Interviewer: This site on a CPCC family cysteine-rich protein from Bacillales is mostly loops, with greasy side chains beside charges and exposed backbone. How does a helical minibinder cover the one while satisfying the others?

The target: MQREKCPCCGFPTLDERGGYDICELCNWEDDGQDDLYADEVWGGPNGDYSLTEARRNFNKHLIMYRDNINILSQTDKKLKPKRS

The starting binder: NSSESKAEFIEFMREMAEALRENPDAMEEGFEEIEEYKDALPPMFFNRIMVLFELFMEEEDPEDHKRILDALEKFLDNIEND

This is the structural model for those sequences.
């Protein structure tokens, strides 16, 4: 069973593209954004993050967010339990 | 003594990554030992390590395994250098 790759981190963490699944690794919620529109901020579940910025943040500290992940309160907001 | 626990965990995970590069089946032996370190990191960090291992167990392609282990080692470098 092959899962789809998250556009932010590139790992196969999504059941389908554009289904608003939250990537378990980088926390990007897949609203369907892709390379063509990566520089745009769509303002939905990912707030004011563009895909380009989220990718840069993932490359830096393995999550989509700007702030130090030790201090971020994302542990309770968007982080999902492991899929069953 | 969280500083000591973090250093021990990082060393353990680096050794595990090297073993897994040589023998992916070693994952079964190491999985329970990883959980003994669950208090060494904030839950959000620990959970992401567990996601990487879940991906490792699901993937069969050696190139995908390499990518996962490379990401793990990058993560370990990041938490060590903070």
């Amino acid at each position: 069973m092959q899962r789809e790759k998250c556009p932010c981190c590139g790992f196969p963490t999504l059941d389908e593209r554009g289904g608003y699944d939250i990537c378990e690794l980088c926390n990007w919620e897949d609203d369907g954004q892709d390379d063509l529109y990566a520089d745009e901020v769509w303002g939905g579940p990912n707030g004011d993050y563009s895909l380009t910025e989220a990718r840069r943040n993932f490359n830096k500290h393995l999550i989509m967010y700007r702030d130090n992940i030790n201090i971020l309160s994302q542990t309770d907001k968007k982080l999902k339990p492991k899929r069953s | 003594n969280s500083s000591e626990s973090k250093a021990e965990f990082i060393e353990f995970m680096r050794e595990m990554a090297e073993a897994l590069r040589e023998n992916p089946d070693a994952m079964e032996e190491g999985f329970e030992e990883i959980e003994e370190y669950k208090d060494a990191l904030p839950p959000m960090f620990f959970n992401r390590i567990m996601v990487l291992f879940e991906l490792f167990m699901e993937e069969e392609d050696p190139e995908d395994h390499k990518r996962i282990l490379d990401a793990l080692e990058k993560f370990l470098d990041n938490i060590e250098n903070d």

Designer: It begins with its third and fourth helices against target Phe11, Leu25 and Leu62. Every structure and every gain, loss or tie here is a computational estimate, not a measurement. Each variant is compared with the template, the best design so far.

Interviewer: Binder Leu52 rests on target Leu25, while binder Arg67 touches Phe11, hydrogen-bonds to the Gly10 backbone and sits near Lys5. Is the Leu52Phe, Arg67Glu variant predicted to be the better binder?

Designer: No, predicted worse, with no reliable placement on the target. Glutamate might complement target Lys5, but it cannot donate arginine's hydrogen bond. Either substitution could be responsible.

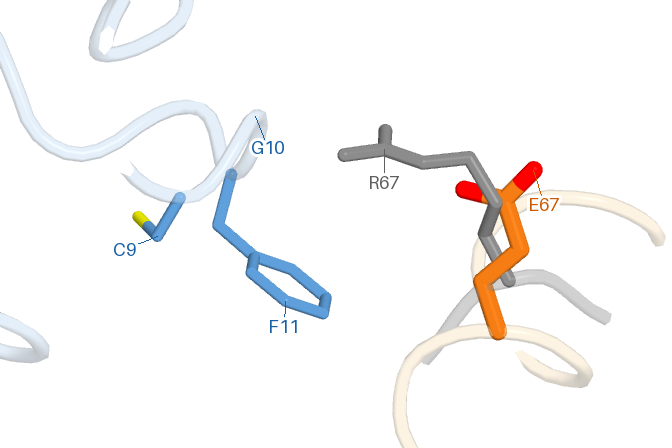
Arg67Glu beside target Cys9, Gly10 and Phe11, with the old side chain gray, the new one orange and the target blue. Dashes in these pictures mark polar contacts in a single prediction; only those that persist from model to model count as bonds in the text.

Interviewer: Binder Met44 touches target Ile69, Arg48 touches Leu25 and Ile63, and Leu52 touches Leu25. Do Met44Tyr, Arg48Tyr and Leu52Ile weaken predicted binding?

Designer: Yes, they do, and no convincing complex forms. Two stiff rings and a branched side chain may fit poorly where flexible ones lay.

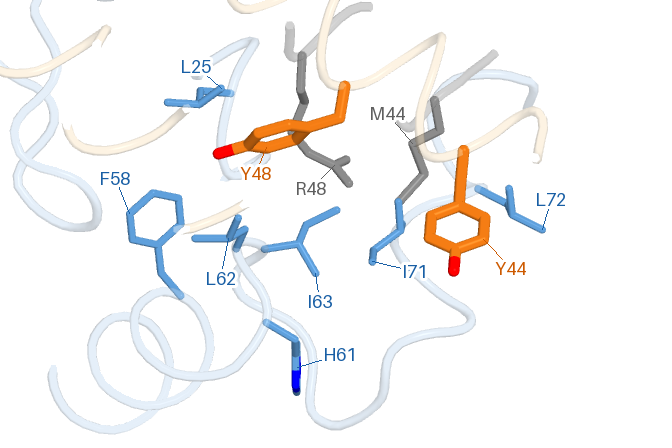
Arg48Tyr and Met44Tyr near target Leu25, Leu62 and Ile63.

Interviewer: Binder Arg48 lies on target Leu25 and Ile63, Ala71 lies on Phe11, and Glu35 has no steady partner. Is modelled binding worse or better with Glu35Leu, Arg48Gln and Ala71Thr?

Designer: Better, so this becomes the template. The pose shifts, and Gln48 hydrogen-bonds to the target backbone at Leu25 and Leu62. Thr71 keeps the Phe11 contact, Leu35 touches nothing, and binder Arg67 gains a bond to the Cys9 backbone. An amide suits exposed backbone, though its share of the gain isn't isolated.

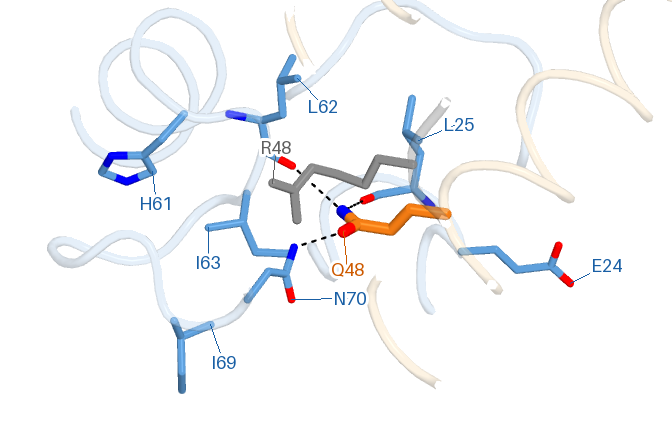
Arg48Gln among target Leu25, Leu62 and Ile63.

Interviewer: Binder Leu55 covers target Phe11, Pro12 and Thr13, and Phe75 meets Leu62. What's the predicted effect of Leu55Phe with Phe75Leu?

Designer: Negative. Both keep their partners, so the contacts don't explain it.

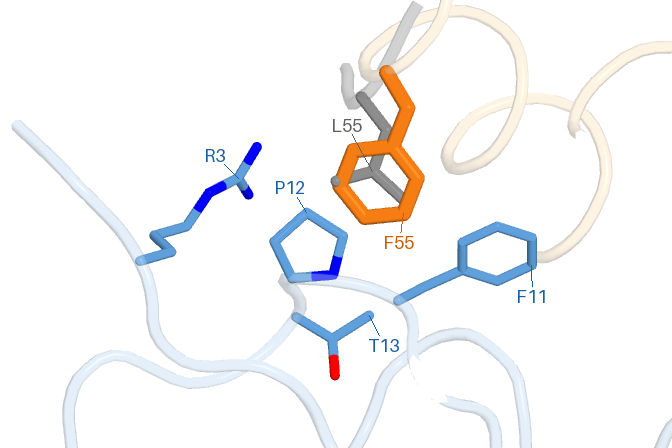
Leu55Phe against target Phe11, Pro12 and Thr13.

Interviewer: Binder Asn47 grazes target Glu24, Leu52 meets Leu25, and Thr71 meets Phe11. What happens to computed affinity with Asn47Met, Leu52Phe and Thr71Trp?

Designer: It falls sharply. Trp71 reaches target Phe11, Leu25, Phe58 and Leu62, but the pose moves and neither Met47 nor Phe52 finds a lasting contact. The big ring may prop the third helix away.

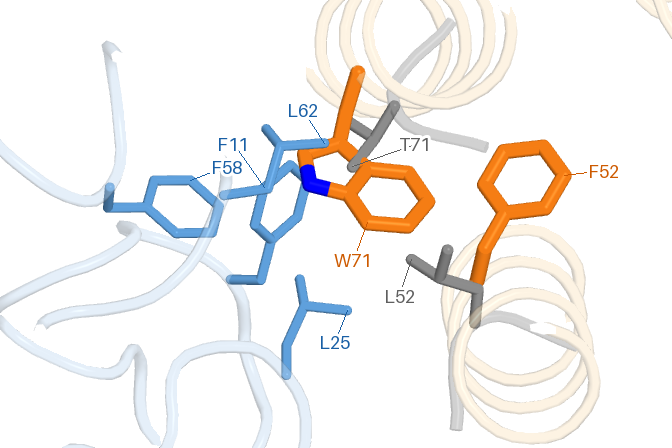
Thr71Trp and Leu52Phe with target Phe11, Leu25, Phe58 and Leu62.

Interviewer: Binder Leu52 sits on target Leu25, Glu59 brushes Pro12, and Lys74 bonds to the Asn59 backbone. Tell me what Leu52Arg, Glu59Asn and Lys74Tyr do to expected affinity.

Designer: They lower it greatly, leaving no dependable pose. Putting a charge against target Leu25 is one plausible cost.

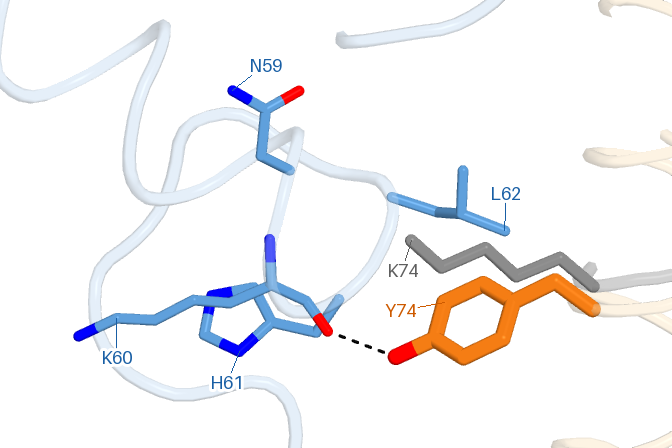
Lys74Tyr near target Asn59, Lys60 and Leu62.

Interviewer: Binder Glu58 forms a salt bridge with target Arg3, and Asn78 skims Lys60, His61 and Leu62. Is the Glu58Asp, Asn78Gln variant predicted to bind better?

Designer: No, predicted comparable, and the template stays. The shorter Asp58 loses the bridge, while the longer Gln78 settles on target His61. The bridge may be dispensable, or the effects may cancel.

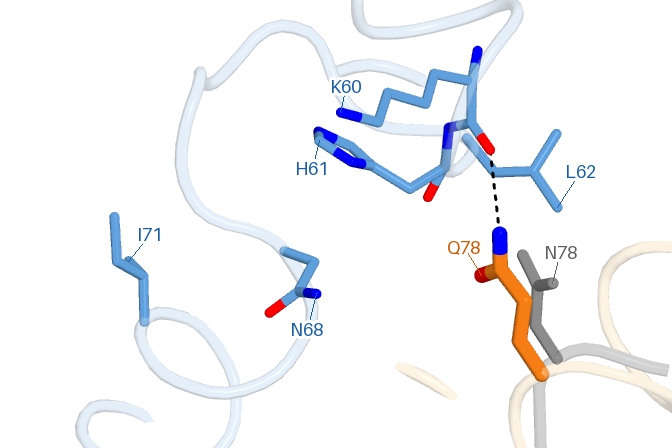
Asn78Gln beside target Lys60, His61 and Leu62.

Interviewer: Binder Asn78 has those same light contacts, Asp82 grazes target Asn68 and Leu72, and Glu4 is clear of the target. Do Glu4Ala, Asn78Gln and Asp82Gln weaken modelled binding?

Designer: No, it looks unaffected, and none is kept. Gln78 bonds to the target backbone at Lys60 and His61, while Gln82 stays peripheral. Binder Met44 loses its contact with Leu79, which might offset the new bonds.

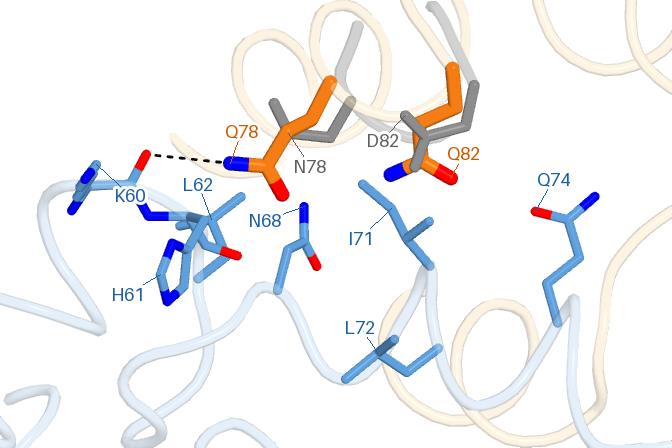
Asn78Gln and Asp82Gln near target Lys60, His61, Asn68 and Gln74.

Interviewer: Binder Gln48 holds the target backbone at Leu25 and Leu62, Glu58 pairs with Arg3, and Phe75 touches Leu62. Is predicted binding worse or better with Gln48Thr, Glu58Arg and Phe75His?

Designer: Worse. In a shifted pose, Thr48 touches target Leu62 but makes neither backbone bond, probably being too short. Arg58 pairs with Glu24 but faces Arg3's like charge, and His75 offers Leu62 a more polar ring.

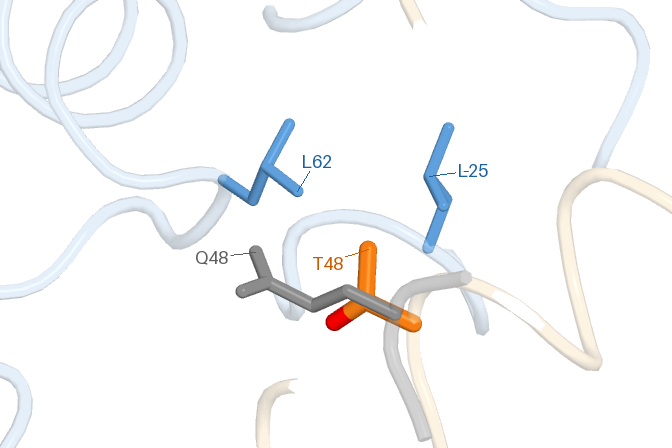
Gln48Thr with target Leu25 and Leu62, the old binder overlaid on the new pose.

Interviewer: Binder Asn47 just reaches target Glu24, Val51 lies on Glu24 and Leu25, and Asn78 skims Lys60 through Leu62. What's the computed effect of Asn47Arg, Val51Ala and Asn78Gln?

Designer: Positive, and all three enter the template. The pose adjusts, with Arg47 lying along target Glu24 and bonding to its backbone and to Asn27. Ala51 still touches Glu24, and Gln78 bonds to Asn68 and the His61 backbone. Since Gln78 brought no gain in earlier combinations, I suspect the other two, with alanine perhaps letting the helix sit closer.

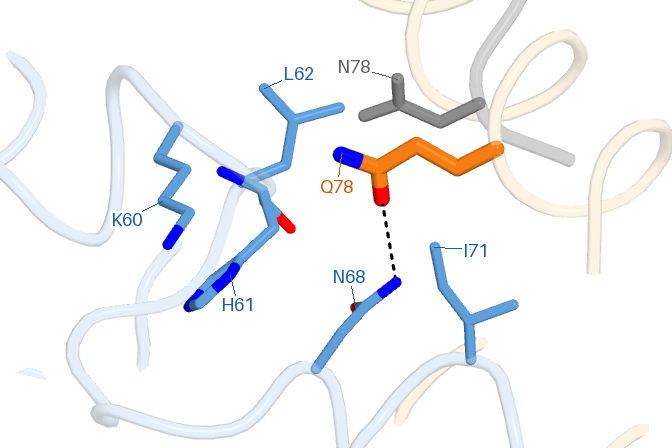
Asn78Gln among target His61, Leu62 and Asn68.

Interviewer: Binder Met44 now rests on target Ile63, and Phe53 has no regular partner. What happens to predicted affinity with Met44Ala and Phe53Val?

Designer: It falls. The binder moves, Ala44 meets target Asp76 instead, and Arg47 loses Glu24 and Asn27. Methionine may brace this end of the helix, although Phe53 could matter to the fold.

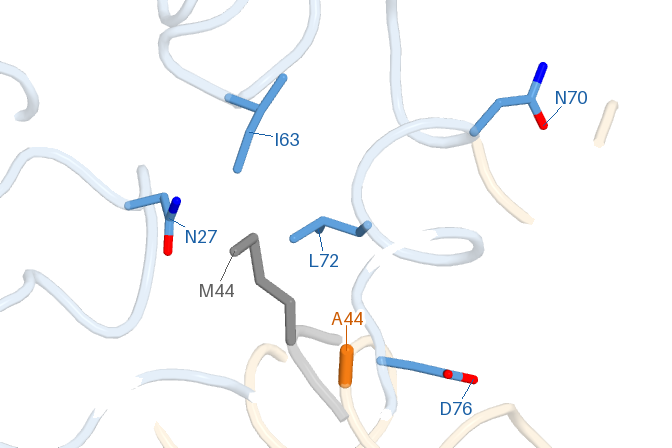
Met44Ala near target Asn27, Ile63 and Asp76.

Interviewer: Binder Arg47 bonds to target Glu24 and Asn27, Leu55 covers Phe11 through Thr13, and Arg67 holds Gly10 and Phe11. Tell me what Arg47Ile, Leu55Pro and Arg67Lys do to modelled affinity.

Designer: They lower it steeply, and no trustworthy pose remains. Isoleucine's side chain cannot hydrogen-bond, proline disrupts helices, and lysine lacks arginine's flat, bonding tip. Any could contribute.

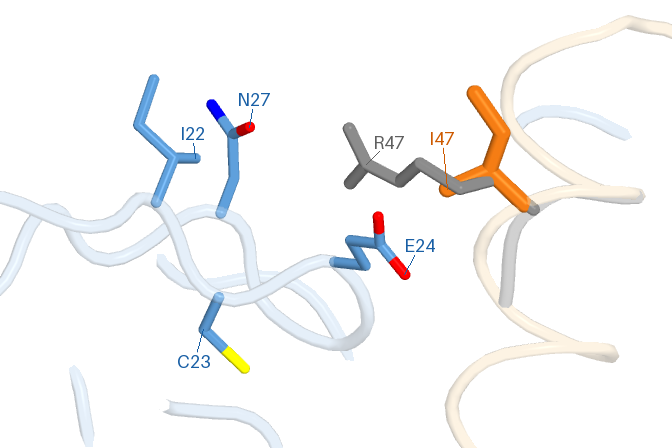
Arg47Ile beside target Glu24 and Asn27.

Interviewer: Binder Leu55 still spans target Phe11, Pro12 and Thr13, while Asp64 makes no steady contact. Is the Leu55Val, Asp64Glu variant predicted to be the better binder?

Designer: Yes, predicted better, making it the template. Val55 touches only target Pro12, Glu64 stays unengaged, and the pose shifts. A compact side chain that doesn't kink the helix may seat it better, but the contacts alone don't account for the gain.

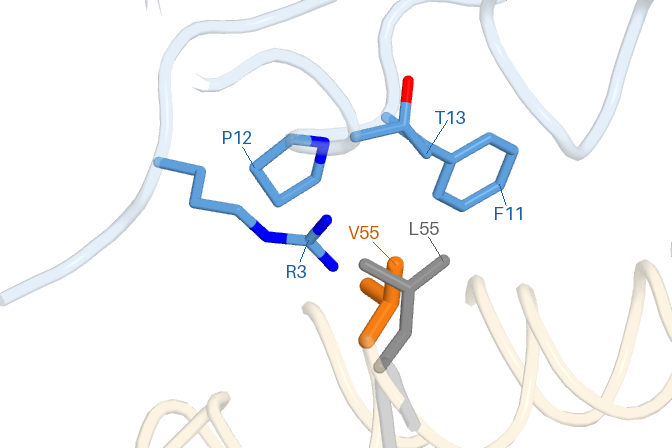
Leu55Val with target Phe11, Pro12 and Thr13.

Interviewer: Binder Glu59 now bonds to target Gln2, Lys74 brushes Leu62, and Leu41 has no partner there. Do Leu41Ala, Glu59Thr and Lys74Tyr weaken expected binding?

Designer: Yes. Tyr74 lies on target Leu62 and bonds to the Asn59 and Lys60 backbone. But Thr59 loses Gln2, binder Phe75 loses Leu25, and Gln78 loses its His61 bond. Those losses may outweigh the gains.

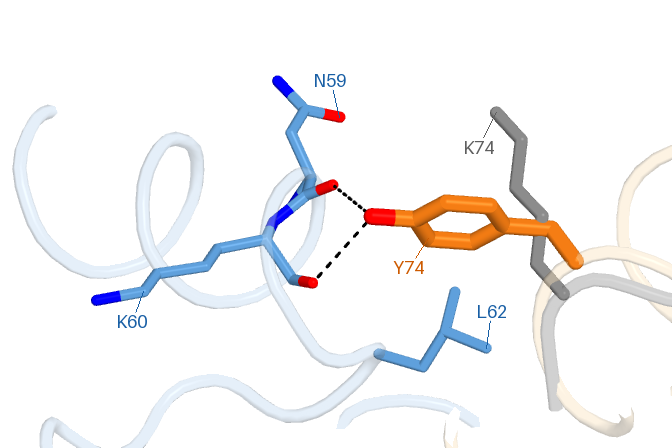
Lys74Tyr against target Asn59, Lys60 and Leu62.

Interviewer: Binder Asn1, Ser2 and Pro43 have no lasting target contacts. Is computed binding worse or better with Asn1Leu, Ser2Asp and Pro43Lys?

Designer: Worse. Lys43 only grazes target Asp76, and the other two remain unengaged. The interface offers no clear reason, though proline may help start the third helix.

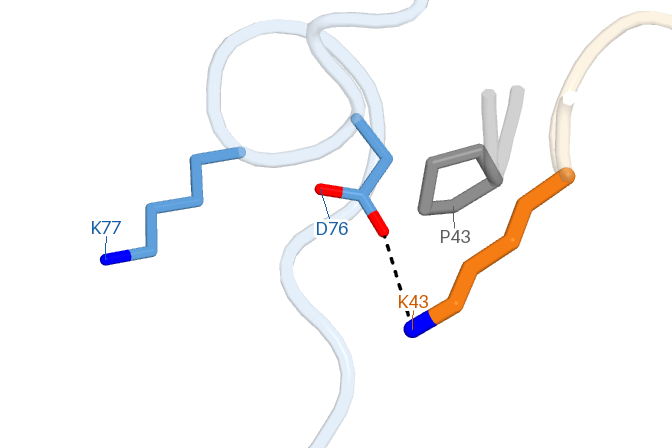
Pro43Lys near target Asp76 and Lys77.

Interviewer: Binder Phe45 skims target Asn70, Arg67 holds Gly10 and Phe11 near Lys5, and Ile79 has no steady target contact. What's the predicted effect of Phe45Met, Arg67Tyr and Ile79Glu?

Designer: Strongly negative. The binder adopts a different pose, with Tyr67 on target Gly10 and Phe11 and bonded to the Cys9 backbone. Met45 and Glu79 don't engage the target, and replacing two hydrophobic residues could also unsettle the binder's core.

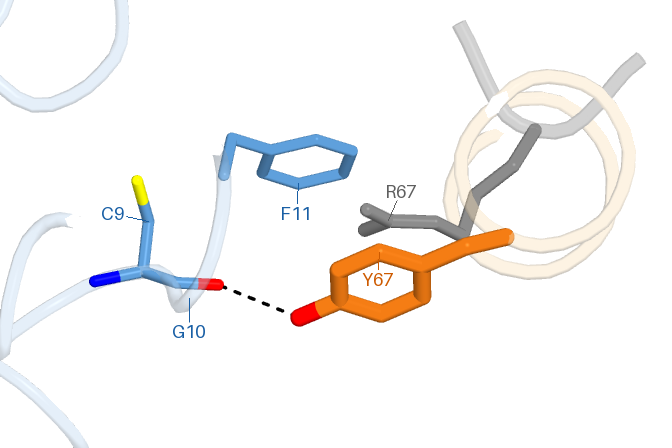
Arg67Tyr beside target Cys9, Gly10 and Phe11.

Interviewer: Binder Gln48 bonds to target Asn70 and the Leu25 and Leu62 backbone, Arg67 holds Gly10 and Phe11, and Ala40 has no partner. What happens to modelled affinity with Ala40Met, Gln48Met and Arg67Trp?

Designer: It falls a long way, with no credible docking. Methionine roughly matches glutamine's length but cannot replace its hydrogen bonds, and tryptophan may be too bulky for the target's Gly10 loop.

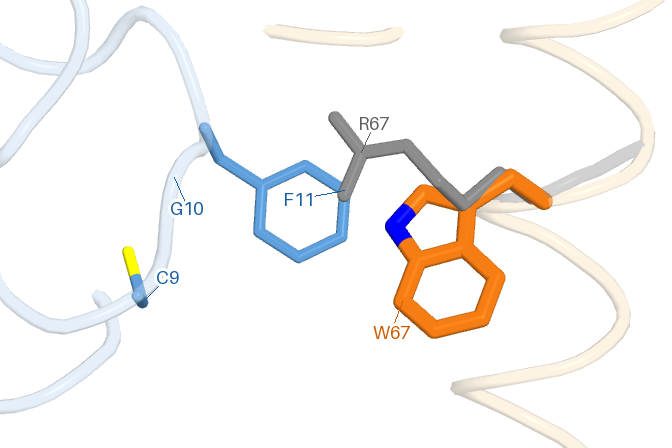
Arg67Trp near target Cys9, Gly10 and Phe11, the variant overlaid on the earlier pose.

Interviewer: Binder Lys74 lightly touches target Leu62, while Glu18 and Lys38 make no steady contact. Tell me what Glu18Lys, Lys38Arg and Lys74Arg do to predicted affinity.

Designer: They raise it, giving a new template. Arg74 lies on target Leu62 and bonds to the Asn59 backbone. As the only one touching the target, it is the likeliest contributor. Tyrosine made similar contacts, but flexible arginine may make them without disturbing its neighbors.

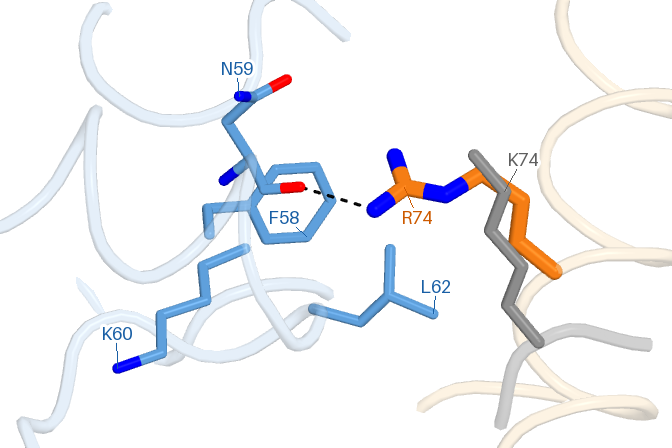
Lys74Arg among target Asn59, Lys60 and Leu62.

Interviewer: Binder Glu58 pairs with target Arg3, and Arg74 holds Asn59 and Leu62. Is the Glu58Gln, Arg74Asn variant predicted to bind better?

Designer: No, predicted far worse. Gln58 merely brushes target Arg3 and Glu24, and Asn74 hardly reaches Asn59. The pose slips, and binder residues 47, 48 and 51 lose packing on Glu24 and Leu25. Since Asp58 lost the bridge without an overall penalty, I suspect the shortening at 74, or the lost negative charge.

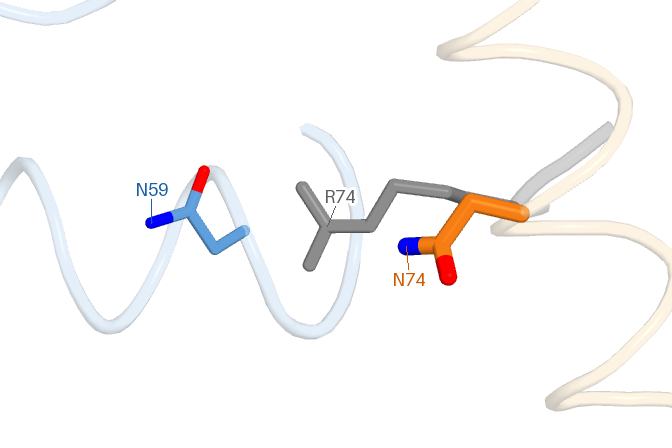
Arg74Asn beside target Asn59, the old binder overlaid on the new pose.

Interviewer: Which design comes out best overall?

Designer: The template that gained Arg74. It is predicted to bind far better than the starting design, with a confidently modelled interface.

Its sequence: NSSESKAEFIEFMREMAKALRENPDAMEEGFEEILEYRDALPPMFFRQIMALFEVFMEEEDPEEHKRILDTLERFLDQIEND

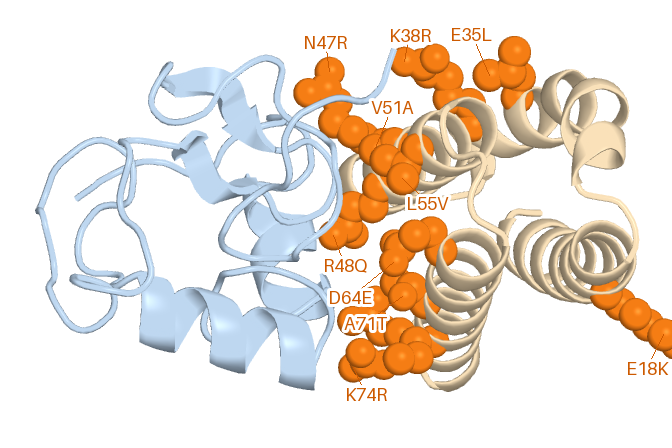
The final complex, with the target pale blue, the binder pale orange and side chains that differ from the start as orange spheres.

Interviewer: What does this target want from a binder?

Designer: The predictions favor modestly sized packing residues at the center. Binder Ala51 and Leu52 cover target Leu25, Val55 meets Pro12, and Ile68 and Thr71 cover Phe11. Binder Phe75 spans Leu25 and Leu62, and Met44 rests on Ile63 and Leu79.

Around them, the models favor long polar side chains that reach exposed backbone: binder Gln48 to target Leu25 and Leu62, Arg67 to Gly10, and Arg74 to Asn59. Binder Arg47 lies along Glu24, while Glu58 pairs with Arg3 and Glu59 with Gln2. Gln78 bonds to the His61 backbone, though its benefit is uncertain.

They argue against aromatic bulk at binder positions 52, 55 and 71, proline within the third helix, a short side chain at 74, and replacing Leu52, Gln48 or Arg67. Because the substitutions came in groups, these are inferences about combinations, and real binding remains untested.